The surface covered by this binder, on an RNA-binding protein from Cytophagales, is mostly helical. Nonpolar and aromatic side chains lie among charged and polar ones, and a loop and a strand border one end. The binder is an 82-residue helical miniprotein. All structures and binding outcomes here are computed estimates, and none has been measured.

Target sequence: MNKFKPRYTERTRNQSTSSVKEVLEKYLEIYRLKESFDETYVTAHWEKIMGKPIASRTTSVFVKGNTLYVQLDSAPLREELVRAKGKILEMVNAEMGKTLVTDIVYF

Starting binder sequence: DEEDEEESSSIRRIRRRQIRRLRREFIEFISDLFKLLISEAEEEGDEGSAEDLEKEYEELMRKVESMSDEEFLKFVSKIFSS

This is the structural model for those sequences.
């Protein structure tokens, strides 16, 4: 009989309406945190995904919604990447192991 | 010291800012989660569990706040990876 030091006793709390709401709120917070992580991961690993020549010309990169936003300081490079949009989406999503982005906006 | 600062100051700045935002969001989430768990333990009269949770919270916060940006990103990556 372990009454001296239980971690979680048999009086584990029963579910109530407010408990369900609190659980749902925690799931929403985890989901938002995972979204923030995924966005951070793409920007943190941009050079790994795209290579040094592209990363060195990138002045801004971020994800919002399902769109990857990329700013470059080279018009010829930007034109190359516009034509390679499908490949870039594949590379980013492959790194993520899921379909994170479905479009790219160059600005 | 080396060439790192010259190569990607924009990308490095963006990376640092995004990791800092993620760290702040993570800390807020864990703080709220531990507050909920401790409150539930106290309501059930389980003071031992509440004290254990308080210690775990303090240790986790010290660790997370002391991590470098690289360490923190790897830490969170492990949590969200299968």
């Amino acid at each position: 009989m372990n009454k001296f030091k239980p971690r979680y006793t048999e009086r584990t709390r029963n579910q109530s309406t407010s408990s369900v709401k609190e659980v749902l709120e925690k799931y929403l917070e985890i989901y938002r945190l995972k979204e923030s992580f995924d966005e951070t991961y793409v920007t943190a690993h941009w050079e790994k995904i795209m290579g040094k020549p592209i990363a060195s010309r990138t002045t801004s990169v971020f994800v919002k919604g399902n769109t990857l936003y990329v700013q470059l300081d080279s018009a010829p490079l930007r034109e190359e990447l516009v034509r390679a949009k499908g490949k870039i989406l594949e590379m980013v999503n492959a790194e993520m192991g899921k379909t994170l982005v479905t479009d790219i906006v160059y600005f | 010291d080396e060439e790192d600062e010259e190569e990607s100051s924009s990308i490095r700045r963006i990376r640092r800012r995004q990791i800092r935002r993620l760290r702040r969001e993570f800390i807020e989430f864990i703080s709220d989660l531990f507050k909920l768990l401790i409150s539930e333990a106290e309501e059930e009269g389980d003071e031992g569990s509440a004290e254990d949770l308080e210690k775990e919270y303090e240790e986790l916060m010290r660790k997370v706040e002391s991590m470098s940006d690289e360490e923190f990103l790897k830490f969170v990556s492990k949590i969200f990876s299968s």

The binder's first helix runs along this surface, with I11 against target W46 and T58, L22 against target S36, F37 and T40, and F29 against target E29, I30 and L33. From its third helix, L73, V76, S77 and F80 gather around target F37. Every mutation below is in the binder, and each trial is compared with the current lead, initially the starting design.

Trial 1. Should I expect F26->L with E40->D to boost binding?

Prediction: No, expect no change. Both positions are in the first helix. F26 rests against target L33, which the smaller leucine only grazes. D40 forms a salt bridge with target R11 but, like the glutamate before it, sits near the negative target E22. Binder L73 also loses touch with target F37. Gains and losses may cancel, and neither mutation is kept.

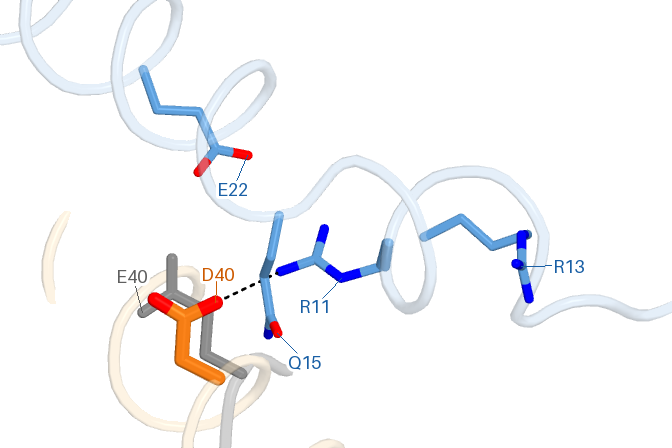
Binder E40->D with target R11, R13, Q15 and E22, showing the old side chain in gray, the new one in orange and target residues in blue. Throughout, dashed lines are the polar contacts of just the one model drawn; the description keeps to bonds found in a majority of the models.

Trial 2. Would D46->S with S49->D be considered an affinity-maturing change?

Prediction: No, affinity stays flat. Position 46 is in a loop and position 49 in the second helix, and neither has a lasting target contact before or after. Moving a negative charge between them appears to matter little, and the lead stands.

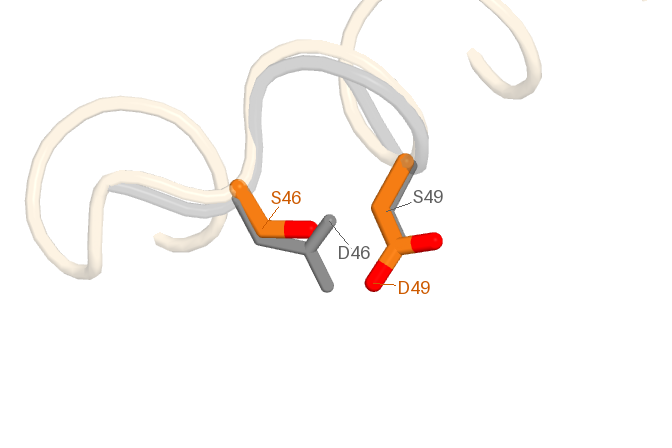
Binder D46->S and S49->D, with the old binder overlaid on the new pose and no target residue near enough to draw.

Trial 3. Would you keep the L53->Y variant or drop it?

Prediction: Either way; binding doesn't shift. Tyrosine offers a ring and a hydroxyl, but at this second-helix position it finds no steady partner on the target, just as leucine finds none. The lead retains L53.

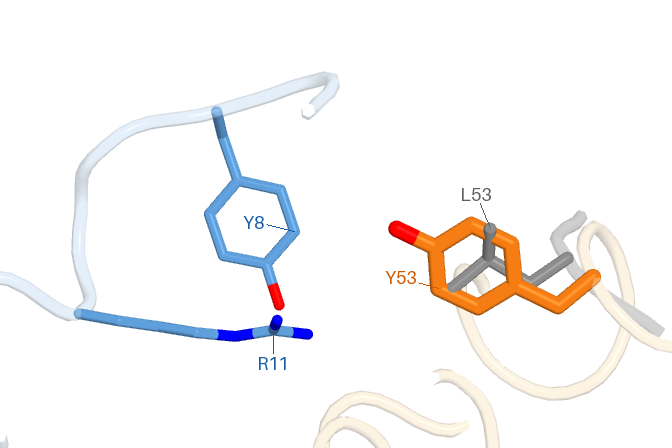
Binder L53->Y with target Y8 and R11.

Trial 4. Should I expect E25->K with D52->R to boost binding?

Prediction: No, binding should stay about level. In the first helix, E25 hydrogen-bonds to target S36, and lysine does too. A serine hydroxyl can donate or accept a hydrogen bond, which may explain why either charge serves. Position 52, in the second helix, engages the target in neither form. The pair is set aside.

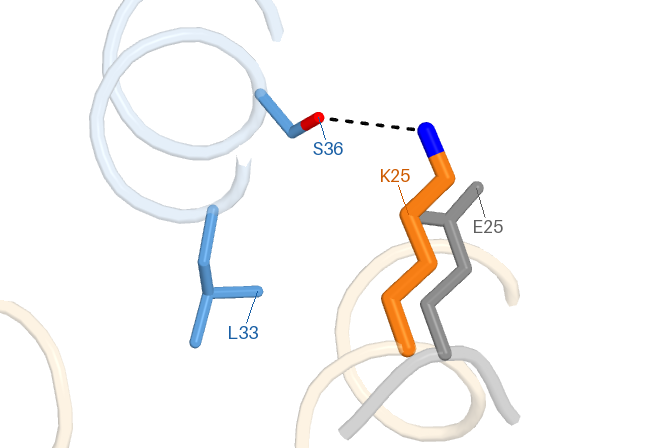
Binder E25->K with target L33 and S36.

Trial 5. Would S49->I, L73->Y and F80->Q together count as affinity-maturing?

Prediction: No, they erode affinity. The variant has no reliable modelled pose, so only the old contacts can guide us. S49 has none to speak of, whereas L73 leans on target F37 and F80 lies against target L33, K34 and F37. Swapping that phenyl ring for a polar amide, or enlarging residue 73, could disturb this nonpolar cluster. The causes cannot be separated, and the lead is unchanged.

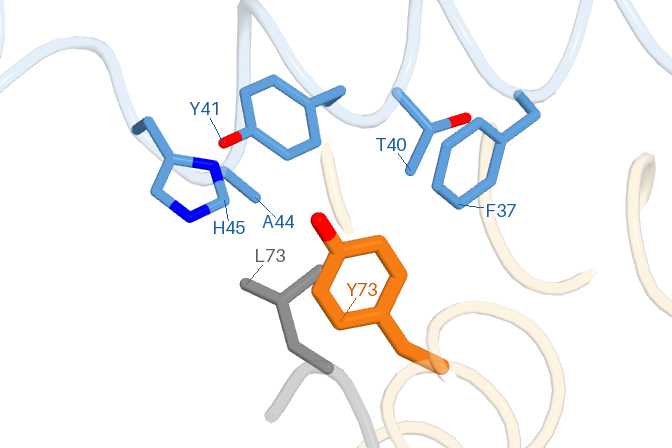
Binder L73->Y with target F37, T40, Y41, A44 and H45.

Trial 6. Would you keep or drop the variant with E25->T and F80->W?

Prediction: Drop it; binding suffers. T25 touches target L33 instead of hydrogen-bonding to target S36. W80 still meets target L33 and K34, but trades F37 for L28. The pose shifts, and binder F29 loses target E29. The larger ring may fit poorly, though the missing hydrogen bond could also contribute.

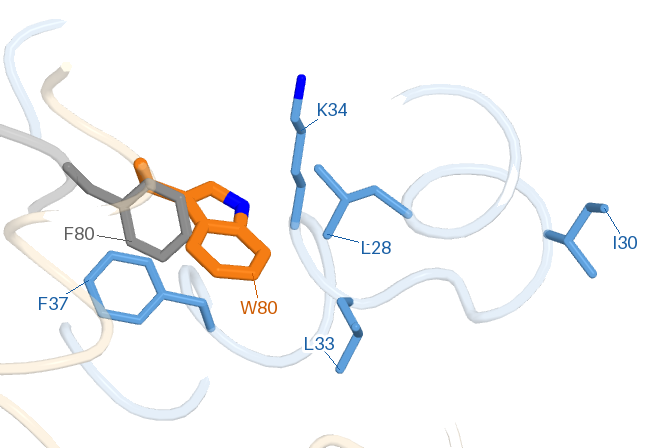
Binder F80->W with target L28, I30, L33, K34 and F37.

Trial 7. Should I expect I14->R with F80->K to boost binding?

Prediction: No, expect a steep decline. In the lead, first-helix I14 sits against target T43, and F80 covers target L33, K34 and F37. The variant cannot be placed with confidence. Both mutations put a positive charge where a nonpolar group packs, one of them beside a target lysine, so either could be costly. Both are discarded.

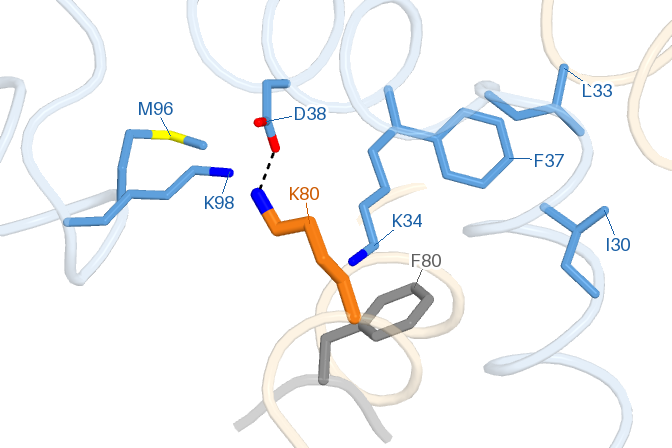
Binder F80->K with target residues including L33, K34 and F37.

Trial 8. Would E44->S with S49->L be considered an affinity-maturing change?

Prediction: No, affinity holds roughly steady. Neither position 44, late in the first helix, nor position 49 makes a persistent target contact with its old or new side chain. Removing a charge and adding a nonpolar group here bring no evident benefit, so the lead stays.

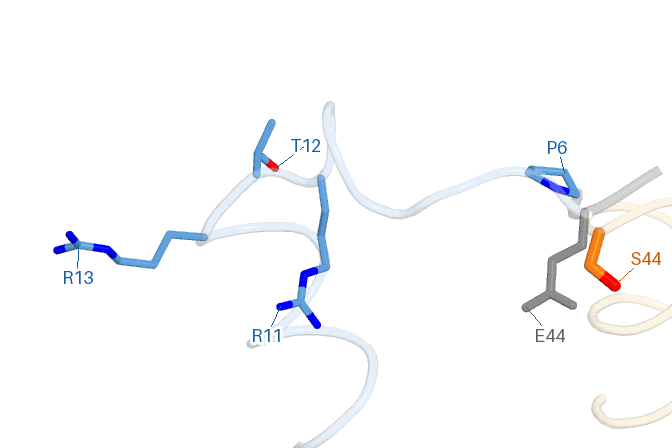
Binder E44->S with target P6, R11, T12 and R13.

Trial 9. Would you keep or drop the variant with D32->S, E44->S and E56->V?

Prediction: Keep it; binding improves. In the first helix, D32 only brushes target K26, whereas S32 hydrogen-bonds to it. A small neutral hydroxyl may suit a spot where that lysine neighbors the acidic target E29. Position 44 and second-helix position 56 remain without steady contacts. The new bond is a plausible cause, but the trial does not isolate it and also removes three negative charges. All three mutations enter the lead.

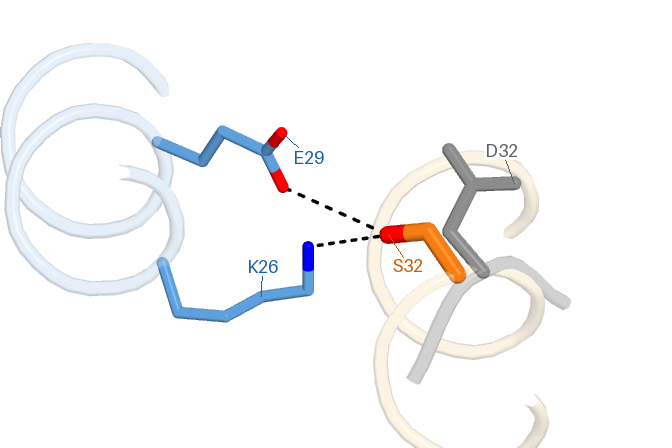
Binder D32->S with target K26 and E29.

Trial 10. Should I expect I19->V, F29->L and F80->Y to boost binding?

Prediction: No, expect a large drop. Although each substitution looks conservative, no dependable pose emerges. In the lead, first-helix I19 hardly reaches target T40, while F29 and F80 both pack around target L33. Losing the ring at 29 or adding a hydroxyl at 80 seems likelier to hurt than trimming 19, but that is an inference. None is carried forward.

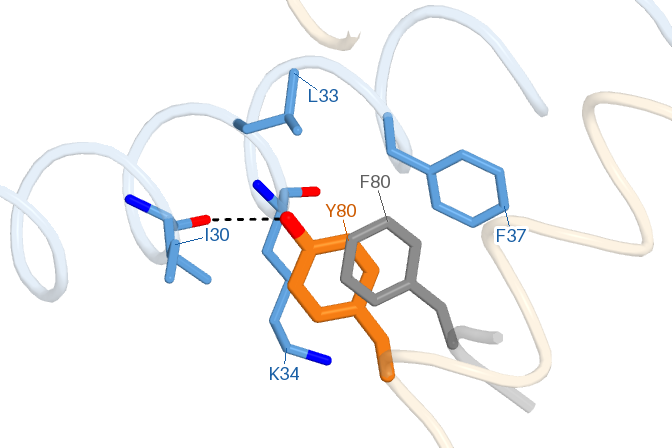
Binder F80->Y with target I30, L33, K34 and F37.

Trial 11. Would V76->M be considered an affinity-maturing change?

Prediction: Yes, it matures affinity. Valine in the third helix touches only target F37, while methionine reaches target L33 as well. Its longer, flexible, nonpolar chain probably fills this hydrophobic patch more completely. As the only mutation, it earns the credit and joins the lead.

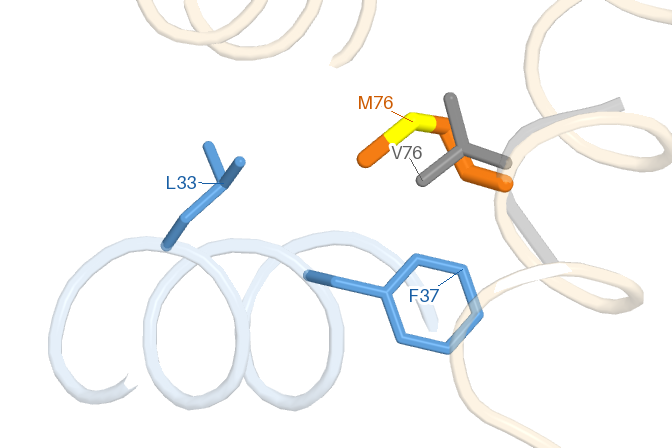
Binder V76->M with target L33 and F37.

Trial 12. Would you keep or drop the variant with S81->M and S82->Q?

Prediction: Keep it; binding strengthens. Neither serine in the binder's tail holds on to the target. M81 settles against target F37, Y41 and M96, aromatic and sulfur-containing partners well suited to methionine, while Q82 stays free. Elsewhere, binder I14 picks up contact with target T43 and binder M76 loses target L33. The contacts point to M81, although it is not tried alone. Both mutations pass into the lead.

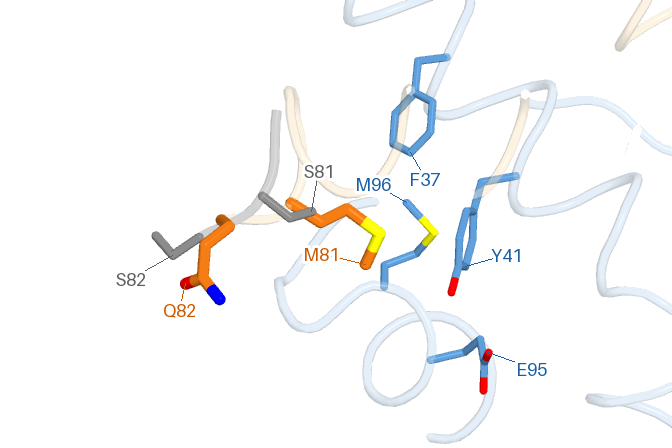
Binder S81->M and S82->Q with target F37, Y41, E95 and M96.

Trial 13. Should I expect R15->E with F34->Y to boost binding?

Prediction: Yes, a boost is likely. Both lie in the first helix. Residue 15 rests on target A44 as either arginine or glutamate, and residue 34 has no stable target contact in either form. Binder I11 gains target T43 and V61, and binder I14 gains target S60, suggesting that this end of the helix seats more closely. The contacts do not reveal which mutation is responsible, and the lead takes both.

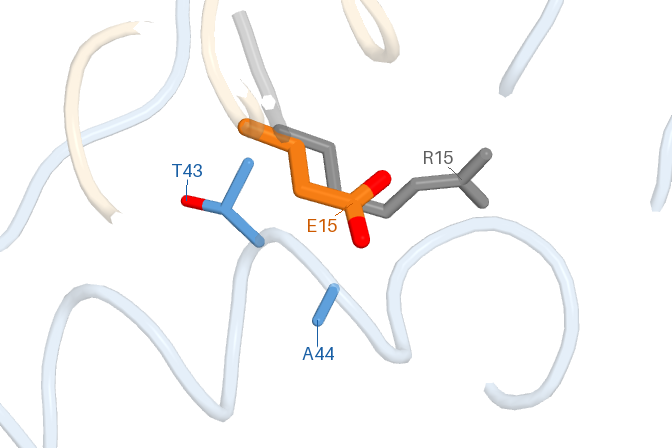
Binder R15->E with target T43 and A44.

Trial 14. Would E40->Q be considered an affinity-maturing change?

Prediction: No, affinity is essentially unchanged. Glutamine removes the like-charge pairing with target E22 but forms no steady contact of its own. The repulsion is perhaps weak, as it can be when water screens the charges. E40 remains.

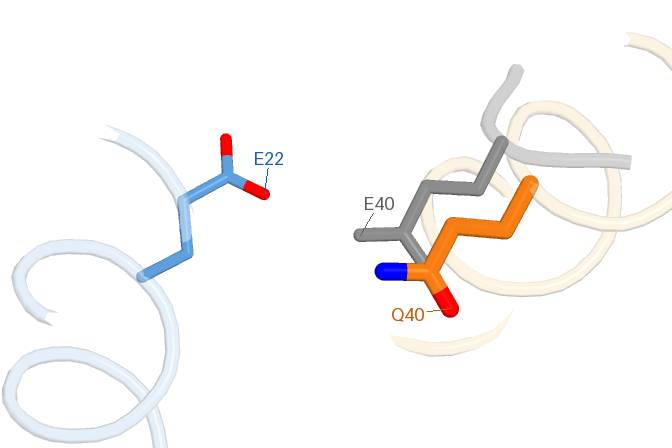
Binder E40->Q with target E22.

Trial 15. Would you keep or drop the variant with I14->N and S77->T?

Prediction: Drop it; binding weakens. N14 gives up packing on target T43 and S60 for a hydrogen bond to the backbone of target V61. Binder S10 gains one to the backbone of target T59, while binder I11 loses target T43. Residue 77 touches target F37 either way. The new polar bonds seem not to repay the lost packing, though a cost from threonine cannot be excluded.

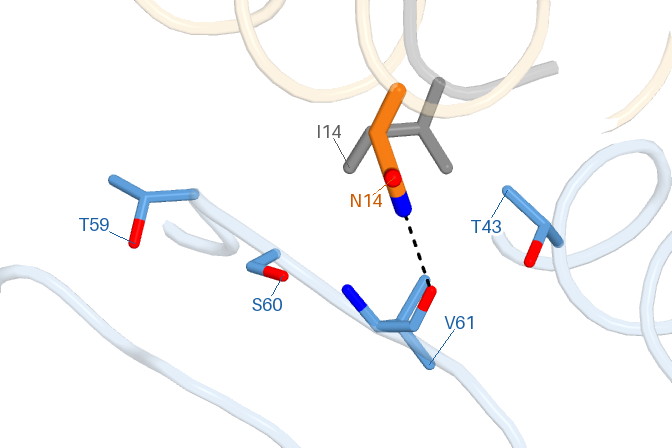
Binder I14->N with target T43, T59, S60 and V61.

Trial 16. Should I expect E42->G to boost binding?

Prediction: No, expect much the same. Neither side of this swap makes a lasting target contact. Glycine can destabilize a helix, but no penalty is apparent this late in the first helix. The lead keeps E42.

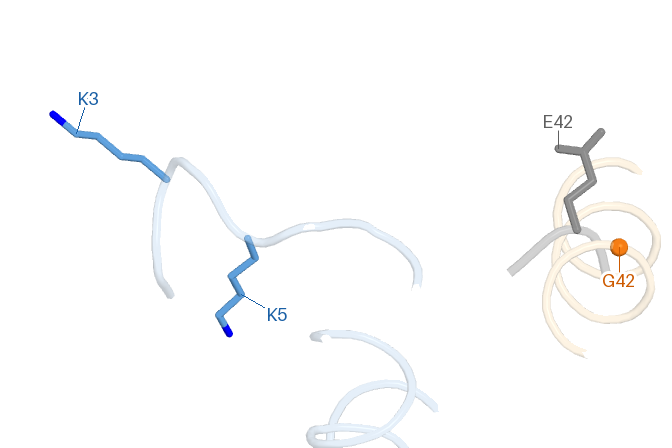
Binder E42->G with target K3 and K5.

Trial 17. Would I19->V with S32->T be considered an affinity-maturing change?

Prediction: No, affinity stays level. Valine skims target T40 as isoleucine does, and threonine preserves the hydrogen bond to target K26, so either small hydroxyl residue appears to serve at 32. The tolerance of V19 also points toward the phenylalanine substitutions as the trouble in trial 10. The lead is unaltered.

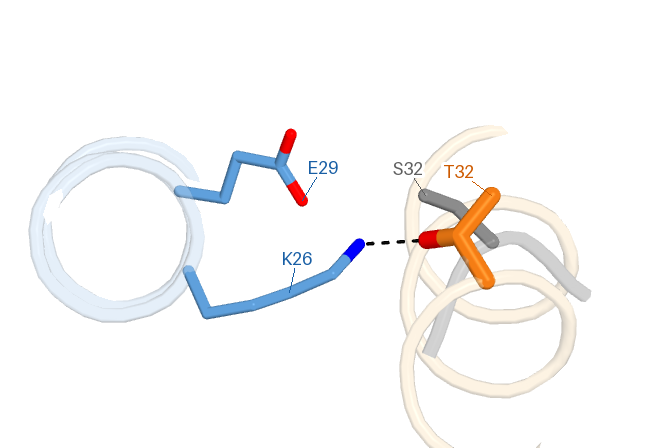
Binder S32->T with target K26 and E29.

Trial 18. Would you keep or drop the variant with E43->Q and L73->E?

Prediction: Drop it; binding suffers badly. First-helix Q43 makes only a glancing contact with target Q15, where glutamate has no steady partner. E73 leaves target F37 for target A44 and H45, hydrogen-bonding to the histidine. Binder I11 loses target T43, and binder Q18 loses target E39. A charged group is probably a poor substitute for leucine beside F37, though the two mutations are not separated.

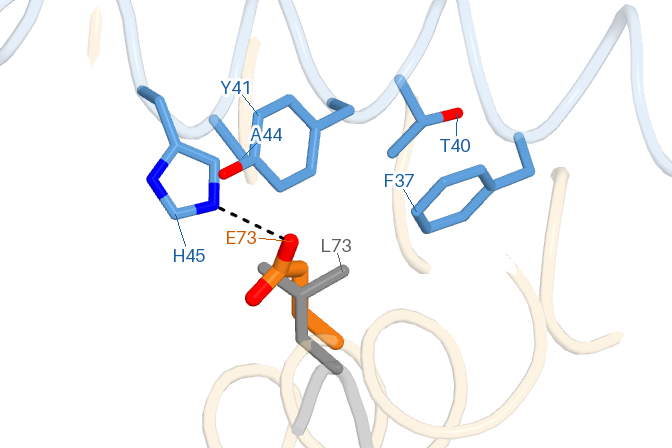
Binder L73->E with target F37, T40, Y41, A44 and H45.

Trial 19. Should I expect F29->V to boost binding?

Prediction: No, expect a sharp decline. The phenyl ring spans target K26, E29, I30 and L33, whereas valine reaches only E29 and L33. Farther along the helix, binder Q18 loses target E39 and T40, and binder I11 loses target T43. This single mutation suggests that the ring helps seat the whole helix, consistent with trial 10. F29 stays.

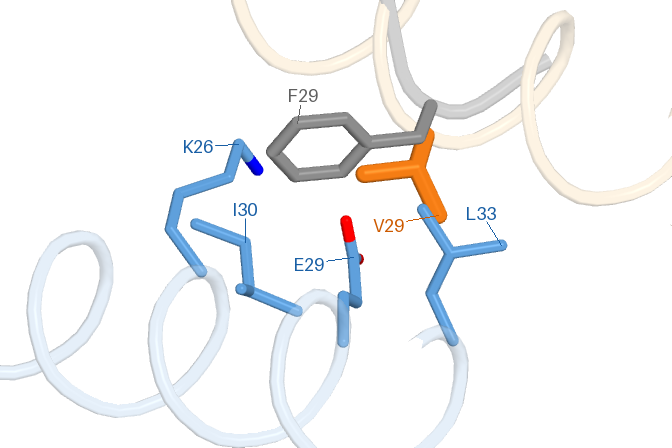
Binder F29->V with target K26, E29, I30 and L33.

The best design overall is the lead from trial 13, carrying R15->E, D32->S, F34->Y, E44->S, E56->V, V76->M, S81->M and S82->Q. It has a confidently modelled interface and is predicted to bind far better than the start.

Final binder sequence: DEEDEEESSSIRRIERRQIRRLRREFIEFISSLYKLLISEAEESGDEGSAEDLEKVYEELMRKVESMSDEEFLKFMSKIFMQ

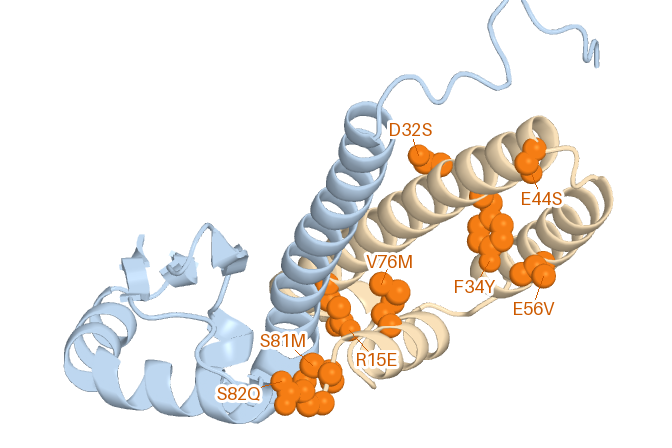
The final complex, with the target in pale blue, the binder in pale orange and side chains that differ from the start as orange spheres.

The predictions favor a binder that covers target L33 and F37 with well-fitted nonpolar side chains. That means phenylalanine at binder 29, leucines at 22 and 73, and methionines at 76 and 81, the latter extending coverage to target Y41 and M96. They also favor phenylalanine at 80: every variant replacing it fares worse, although each carries other mutations too. Toward the target's strand, the favored design uses binder I11 and I14 to pack around target T43.

Polar contacts complete the modelled interface, with a small hydroxyl residue at binder 32 for target K26, a hydrogen-bonding side chain at 25 for target S36, binder Q18 for target T43, and binder R21 for target S36 and E39. Changes confined to positions without steady contacts generally do little, as does neutralizing binder E40. Above all, the predictions argue against shrinking binder F29 or putting polar or charged residues at 14, 73 and 80, even when the exchange offers a new hydrogen bond.